Designing a nanobody against a CHC2-type zinc finger protein

The target is a bacterial zinc finger CHC2-type domain-containing protein.

Target sequence: MRYFSDDLLRRLRNQIAFIGLFNRLAWPHKRRGDQLAFLCPRCGETHSAINPRTNLARCFHCQTNFNPIDFTMSARECDFVEAVHYLAPMLPGEENLTPLE

Starting nanobody, numbered sequentially along the chain: QVQLQESGGGLVQAGGSLRLSCAASGFTVSSYSMGWYRQAPGKEREFVAAIGRGGRTLYADSVKGRFTISRDNAKNTVYLQMNSLKPEDTAVYYCAALRYRGGPGNAYWGQGTQVTVSS

Predicted complex (target, then binder):
């Protein structure tokens, strides 16, 4: 089994902005003042917001929180490894990443 | 069995209006989050508008205030009213059923309808 470093995963959870992710996914969203509302990838409702302190997307209907990895897995219907590979190019200084052995 | 059929595309001058329709069969539009996407030649498909299962709407910034998504549950049809059209709105427009009520859903896409806005 291959693992990613804890530092890579921490950066993916905390340094990927949801506006960039939504644009890359072409995901339904809108600005509401300084907030973003989005289509929940789990339940399809739109009462939602981003918490900028925790970098979590929350759907208020199904009460699910998504970090960027969780969101990508749900929105693309892909596994964890696929989501990490999808997100890694969005980090500053983008390079291809190899999983740890 | 499940089909989405777009109509209403065409050629229009800048500043004009079009209304796109998306007739659904094989499912009920109120059970899905429905949306419109567009793709211009040589570009990636982009989000335009969505209506959630509860009826709330989302719009891309580039179309906000000009486009309106709506649905008519009795006709099982979703609409995109496009006003104040600009040449950069030129694209193939796709209707999509994005998320099914009650869990992970199958995405269904229509065949697309061409919208061309001349200057």
């Amino acid at each position: 089994m291959r693992y990613f470093s804890d530092d890579l995963l921490r950066r993916l959870r905390n340094q990927i902005a949801f506006i960039g992710l939504f644009n890359r996914l072409a995901w339904p969203h809108k600005r509401r003042g300084d907030q973003l509302a989005f289509l929940c990838p789990r339940c399809g409702e739109t009462h939602s917001a981003i918490n900028p302190r925790t970098n979590l997307a929350r759907c208020f209907h199904c009460q699910t929180n998504f970090n960027p990895i969780d969101f990508t897995m749900s929105a693309r219907e892909c596994d964890f490894v696929e989501a990490v590979h999808y997100l890694a190019p969005m980090l500053p200084g983008e390079e291809n990443l190899t999983p740890l052995e | 069995q499940v089909q989405l059929q777009e109509s209403g595309g065409g050629l229009v001058q800048a500043g004009g209006s079009l209304r796109l329709s998306c007739a659904a069969s094989g499912f009920t539009v109120s059970s899905y989050s429905m949306g419109w996407y567009r793709q211009a030649p040589g570009k990636e498909r982009e989000f335009v508008a969505a209506i959630g299962r509860g009826g709330r709407t989302l719009y891309a910034d580039s179309v906000k205030g000009r486009f309106t998504i709506s649905r008519d549950n009795a006709k099982n049809t979703v609409y995109l009213q496009m006003n104040s059209l600009k040449p950069e709105d030129t694209a193939v427009y796709y209707c999509a059923a994005l998320r099914y009520r009650g869990g992970p859903g199958n995405a269904y896409w229509g065949q697309g309808t061409q919208v061309t806005v001349s200057s």

All structures and outcomes described here come from computation, and none has been measured in an experiment.

1. Q: In the nanobody's CDR1, S33 rests against target L39 and hydrogen-bonds to the backbone of target G44, while N106 in CDR3 has no lasting contact. What does S33A+N106S do?

A: The pair is predicted to stabilize the complex, and this design becomes the current lead. A33 stays against L39 without the hydrogen bond, and S106 has no steady partner. That bond appears dispensable, though neither mutation can be credited alone.

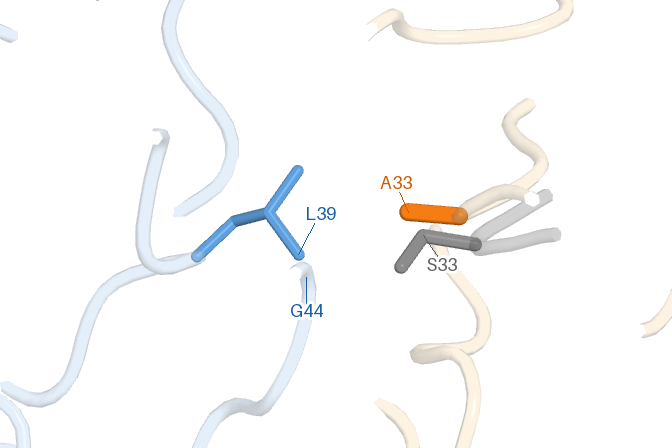
S33A beside target L39 and G44, with the old side chain gray, the new one orange and target residues blue. Dashes in these pictures mark polar contacts in a single prediction; some don't hold up in repeat predictions, and the text doesn't count them.

2. Q: The binder's A33 now lies against target L39. How does A33M compare with the current lead?

A: It is predicted to be deleterious, so alanine stays. Methionine reaches target P41 and G44 as well as L39, but the added contact brings no benefit. A long side chain may crowd this loop.

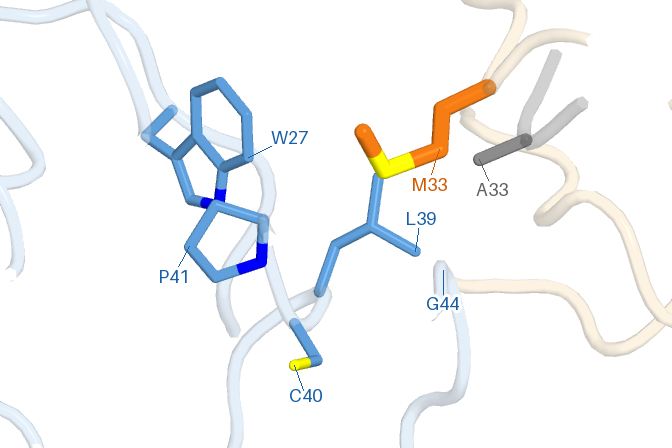
A33M with target W27, L39, C40, P41 and G44.

3. Q: R56 in CDR2 only grazes target T46 and H47. What follows from R56S?

A: The predicted effect is neutral, and the lead keeps R56. Serine hydrogen-bonds to T46, and binder A33 gains contact with target G44. The new bond may simply replace one made with water, leaving little net gain.

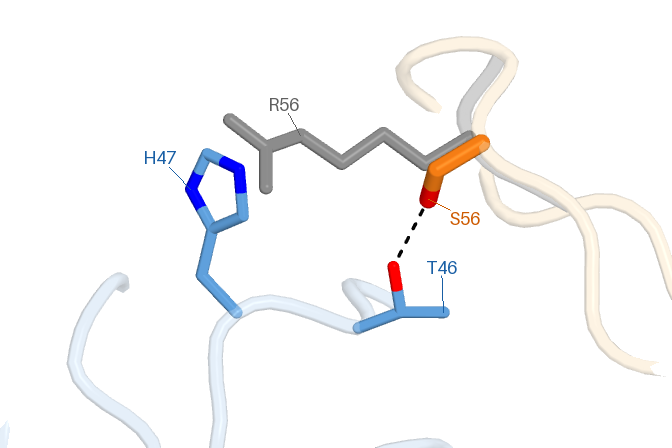
R56S near target T46 and H47.

4. Q: The backbone of G54 in CDR2 hydrogen-bonds to target E45, and L98 in CDR3 leans on target L39. What is the effect of G54P+L98H?

A: This pair is predicted to destabilize the complex severely and is dropped. No reliable binding arrangement emerges. Proline restricts the backbone and lacks an amide hydrogen to donate, while histidine brings polarity to a hydrophobic contact, so either or both could be responsible.

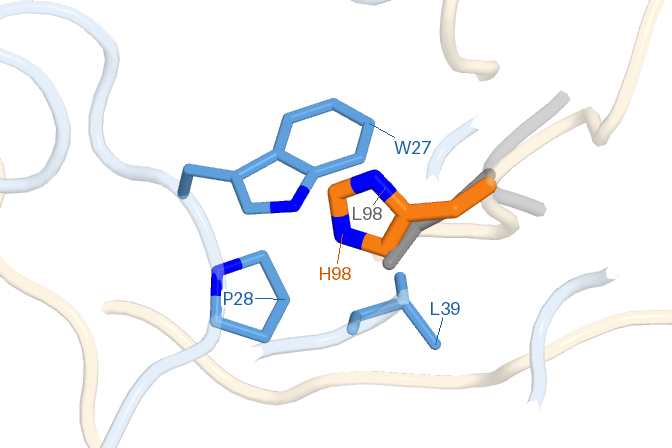
L98H with target W27, P28 and L39.

5. Q: A50 in CDR2 sits against target P28, and Y100 in CDR3 against target C43. How does A50S+Y100N fare?

A: The step is predicted to be strongly deleterious, and the lead is unchanged. The nanobody cannot be placed on the target with confidence. Both mutations reduce nonpolar character at a contact, a plausible cost that cannot be divided between them.

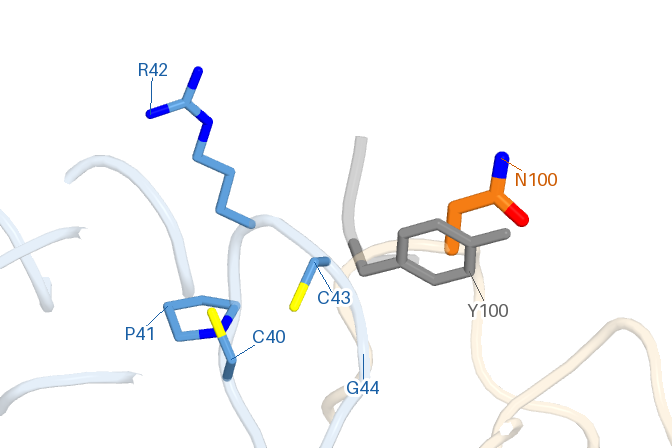
Y100N alongside target C40, P41, R42, C43 and G44.

6. Q: L58 in CDR2 nestles among target P28, H29, K30, F38, L39 and T46. What happens with L58Y?

A: A large destabilization is predicted, so leucine remains. The nanobody adopts a different pose, with Y58 against target W27, L39 and P41 and hydrogen-bonded to the P41 backbone. The aromatic ring is probably too bulky for the space leucine fills.

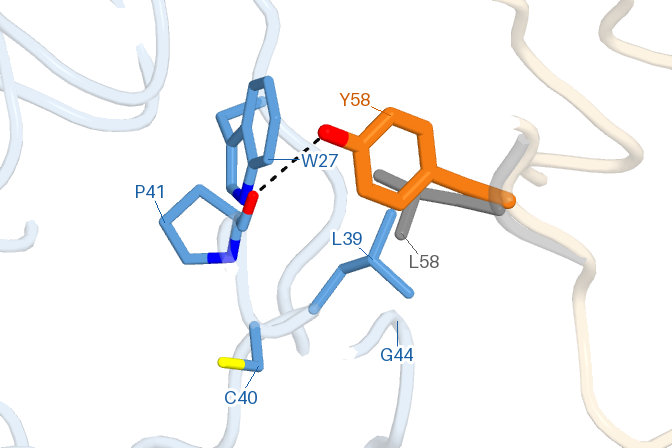
L58Y with target W27, L39, C40, P41 and G44, the old binder overlaid on the new pose.

7. Q: R53 in CDR2 hydrogen-bonds to the backbone of target C43, and its own backbone bonds to that of target G44. What does R53S do?

A: It is predicted to be highly deleterious and is not kept. Serine forms a hydrogen bond with target E45, but the bonds to C43 and G44 disappear. Arginine's reach seems to help secure CDR2 against this target loop.

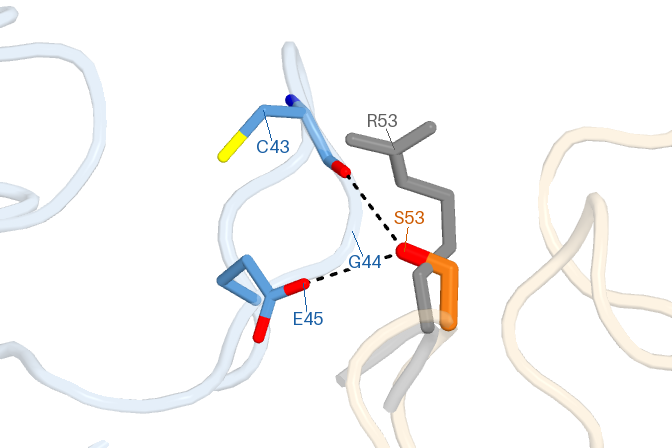
R53S beside target C43, G44 and E45.

8. Q: In the current lead, R99 of CDR3 forms a salt bridge with target E77. How does the complex respond to R99P?

A: The mutation is predicted to be neutral, and R99 stays. Proline has no persistent target contact, which suggests the salt bridge is worth little, as is common for exposed ion pairs. A stiffer CDR3 might also offset its loss.

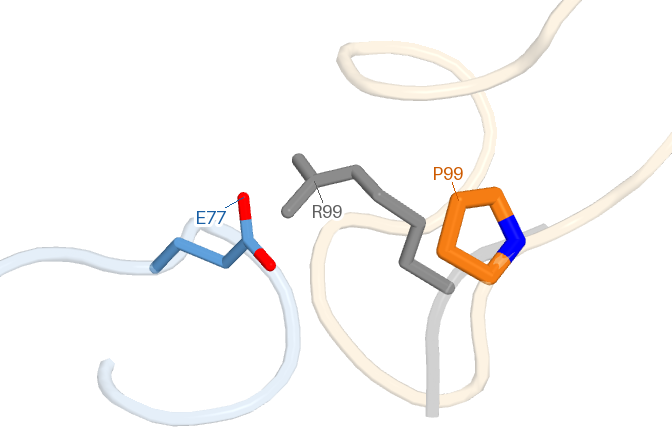
R99P and target E77.

9. Q: Within CDR3, R101 brushes target P41 and R42, and P104 brushes target E77. What comes of R101Q+P104Y?

A: Together they are predicted to destabilize the complex, and neither is adopted. Q101 makes only glancing contact with R42, as does Y104 with E77. These marginal contacts do not explain the result or show which mutation causes it.

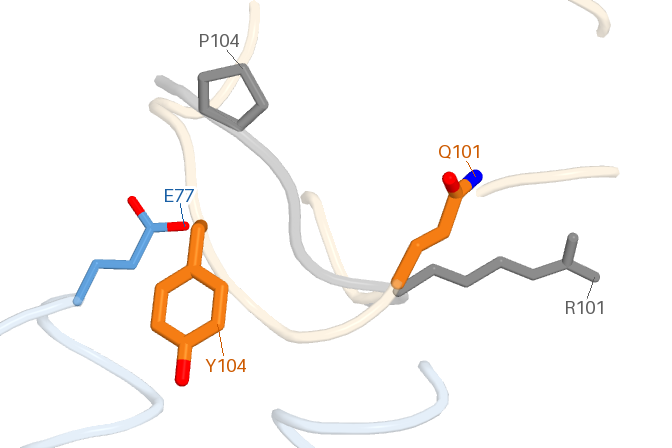
R101Q+P104Y with target E77, the old binder superimposed on the new pose.

10. Q: Binder G54 meets target E45 through a backbone hydrogen bond. What is expected of G54E?

A: This change is predicted to be deleterious, so glycine is retained. E54 keeps the bond and presses against E45, bringing negative charges together, while binder R53 loses its backbone bond to target G44. Repulsion that shifts CDR2 is a likely cause.

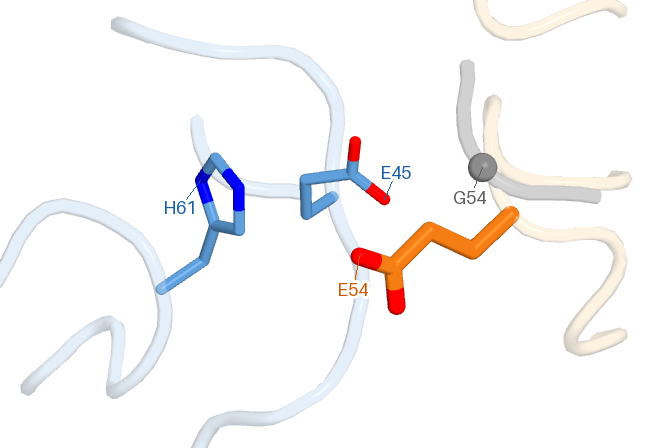
G54E near target E45 and H61.

11. Q: L98 in CDR3 makes a hydrophobic contact with target L39. How does L98S compare with the lead?

A: L98S is predicted to destabilize the complex and is set aside. Serine scarcely reaches L39, and the binder's framework Y37 loses both its packing and its hydrogen bond with target A26, although binder R53 gains contact with target G44. Nonpolar bulk at position 98 probably helps seat the neighboring framework too.

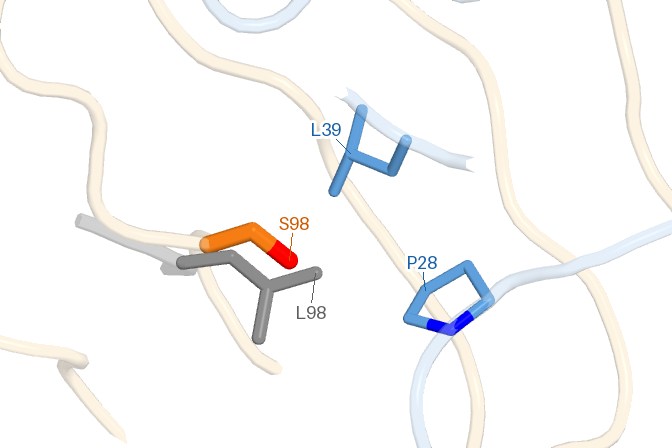
L98S with target P28 and L39.

12. Q: Binder L58 is surrounded by target P28, H29, K30, F38, L39 and T46. What does L58Q bring?

A: The prediction is strongly deleterious, and L58 stays in the lead. There is no dependable pose from which to read new contacts. Glutamine is close to leucine in size, so the likely problem is burying a polar amide in a largely nonpolar site.

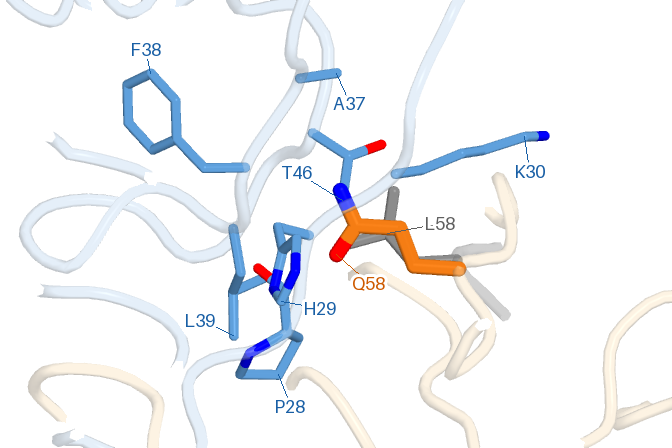
L58Q among target P28, H29, K30, A37, F38, L39 and T46.

13. Q: P104 in CDR3 has only a faint contact with target E77. What is the result of P104L?

A: It is predicted to be beneficial and joins the current lead. Leucine settles against target A26, and binder R53 gains contact with target G44. A flexible aliphatic residue may reach nonpolar surface that proline cannot. Tyrosine makes no such contact in step 9, though R101Q complicates that comparison.

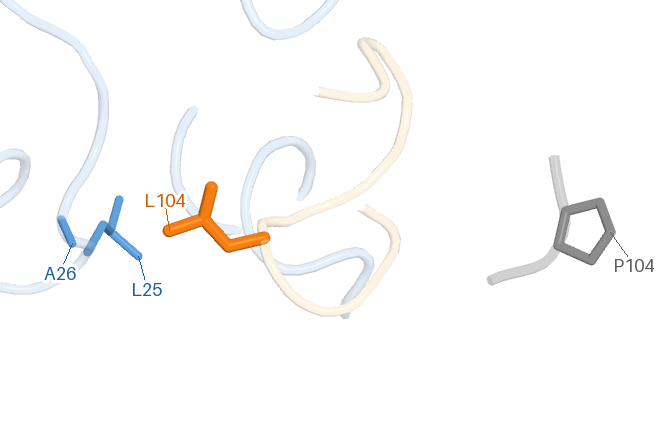
P104L with target L25 and A26, the old binder overlaid on the new pose.

14. Q: With no side chain, binder G54 uses its backbone to hydrogen-bond to target E45. How does G54S fare?

A: Predicted stability is essentially unchanged, so the lead keeps glycine. Serine preserves the backbone bond and adds its own hydrogen bond to E45, while binder R56 comes near the similarly charged target R32. These effects may cancel, and a small uncharged residue seems tolerable here.

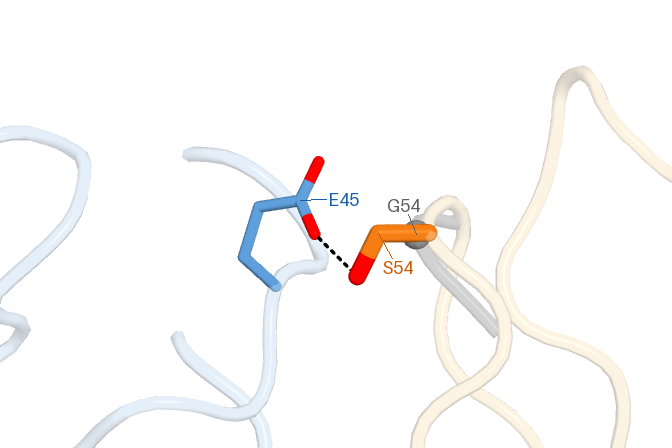
G54S next to target E45.

15. Q: Binder R53 hydrogen-bonds to the backbones of target C43 and G44 and also lies against G44. What happens with R53H?

A: Histidine is predicted to destabilize the complex and is not carried forward. Only the bond between its backbone and that of G44 survives. Both histidine and serine lose the C43 bond, suggesting that it depends on arginine's long, hydrogen-donating side chain.

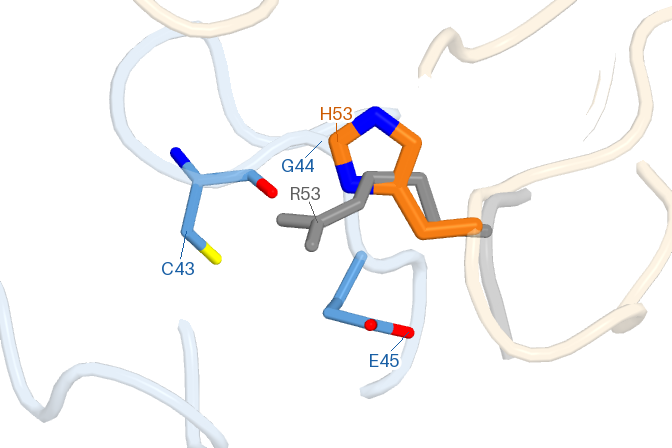
R53H beside target C43, G44 and E45.

16. Q: The side chain of binder L98 rests on target L39. What does L98F do?

A: This mutation is predicted to stabilize the complex and enters the lead. Phenylalanine spans target W27, P28 and L39. Elsewhere, binder A33 gains contact with target G44 and the backbone of binder L104 bonds to that of target A75, although binder R101 approaches the positive target R42. The ring probably covers the hydrophobic patch more fully, consistent with serine faring worse than leucine.

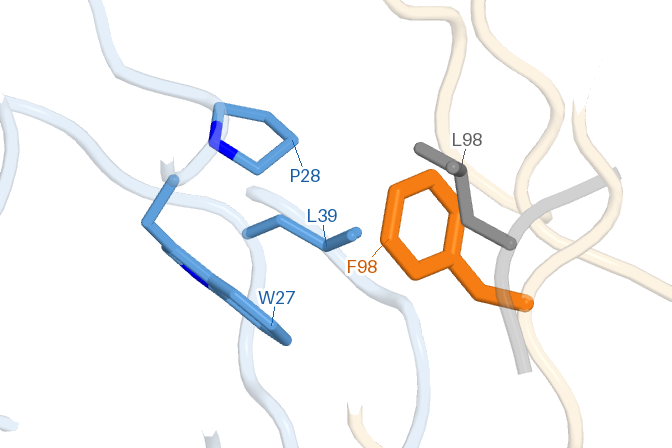
L98F with target W27, P28 and L39.

17. Q: Y59 in CDR2 lightly touches target H29 and K30. What is the effect of Y59N?

A: The change is predicted to be beneficial and is kept. Asparagine fits against K30, in a target strand. A smaller polar residue may sit there more comfortably, though this modest change in contact only partly explains the gain.

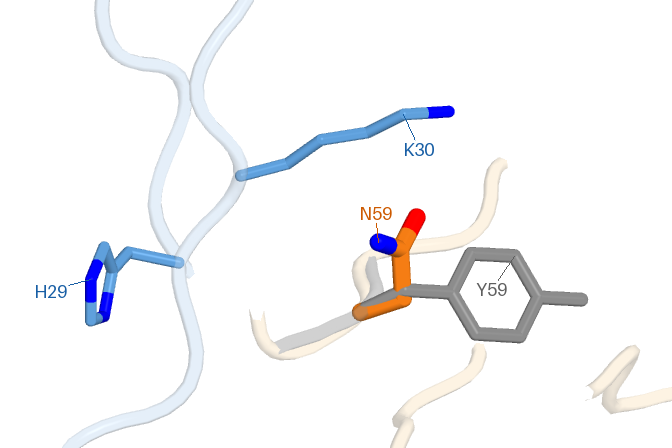
Y59N near target H29 and K30.

The best design overall carries S33A+Y59N+L98F+P104L+N106S. It has a confidently modelled interface and is predicted to form a far more stable complex than the starting nanobody.

Final sequence: QVQLQESGGGLVQAGGSLRLSCAASGFTVSSYAMGWYRQAPGKEREFVAAIGRGGRTLNADSVKGRFTISRDNAKNTVYLQMNSLKPEDTAVYYCAAFRYRGGLGSAYWGQGTQVTVSS

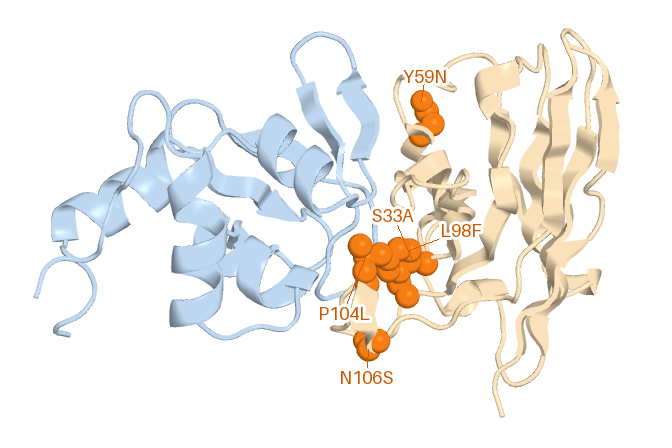
The whole final complex, with the target pale blue, the binder pale orange and side chains that differ from the start as orange spheres.

The predictions favor a binder that covers the target's nonpolar surface around A26, W27, P28 and L39 with side chains of matching size. Binder position 58 prefers leucine to either a larger ring or a polar amide, whereas position 98 does best with phenylalanine. Position 33 suits a small residue such as alanine. Position 104 favors leucine, which in the final model lies against target W27. Binder Y37, F47 and A50 complete this surface, though none is tested on its own.

Around that core, the predictions favor arginine at binder position 53 to engage target C43, G44 and E45, glycine or serine at 54 to bond with E45, and asparagine at 59 beside target K30. The final model also places binder Y100 on target C43, binder D61 in a salt bridge with target R31, and binder S106 in a hydrogen bond with target E77, but their separate contributions are unknown.

The changes to avoid in the binder, by these predictions, are a long side chain at 33, a shorter one at 53, a negative charge at 54, tyrosine or glutamine at 58, and a small polar residue at 98. G54P+L98H, A50S+Y100N and R101Q+P104Y are disfavored as pairs. Adding a hydrogen bond at 54 or 56, or removing the salt bridge at 99, makes little predicted difference, so a close fit to the nonpolar patch appears to matter more than extra polar contacts.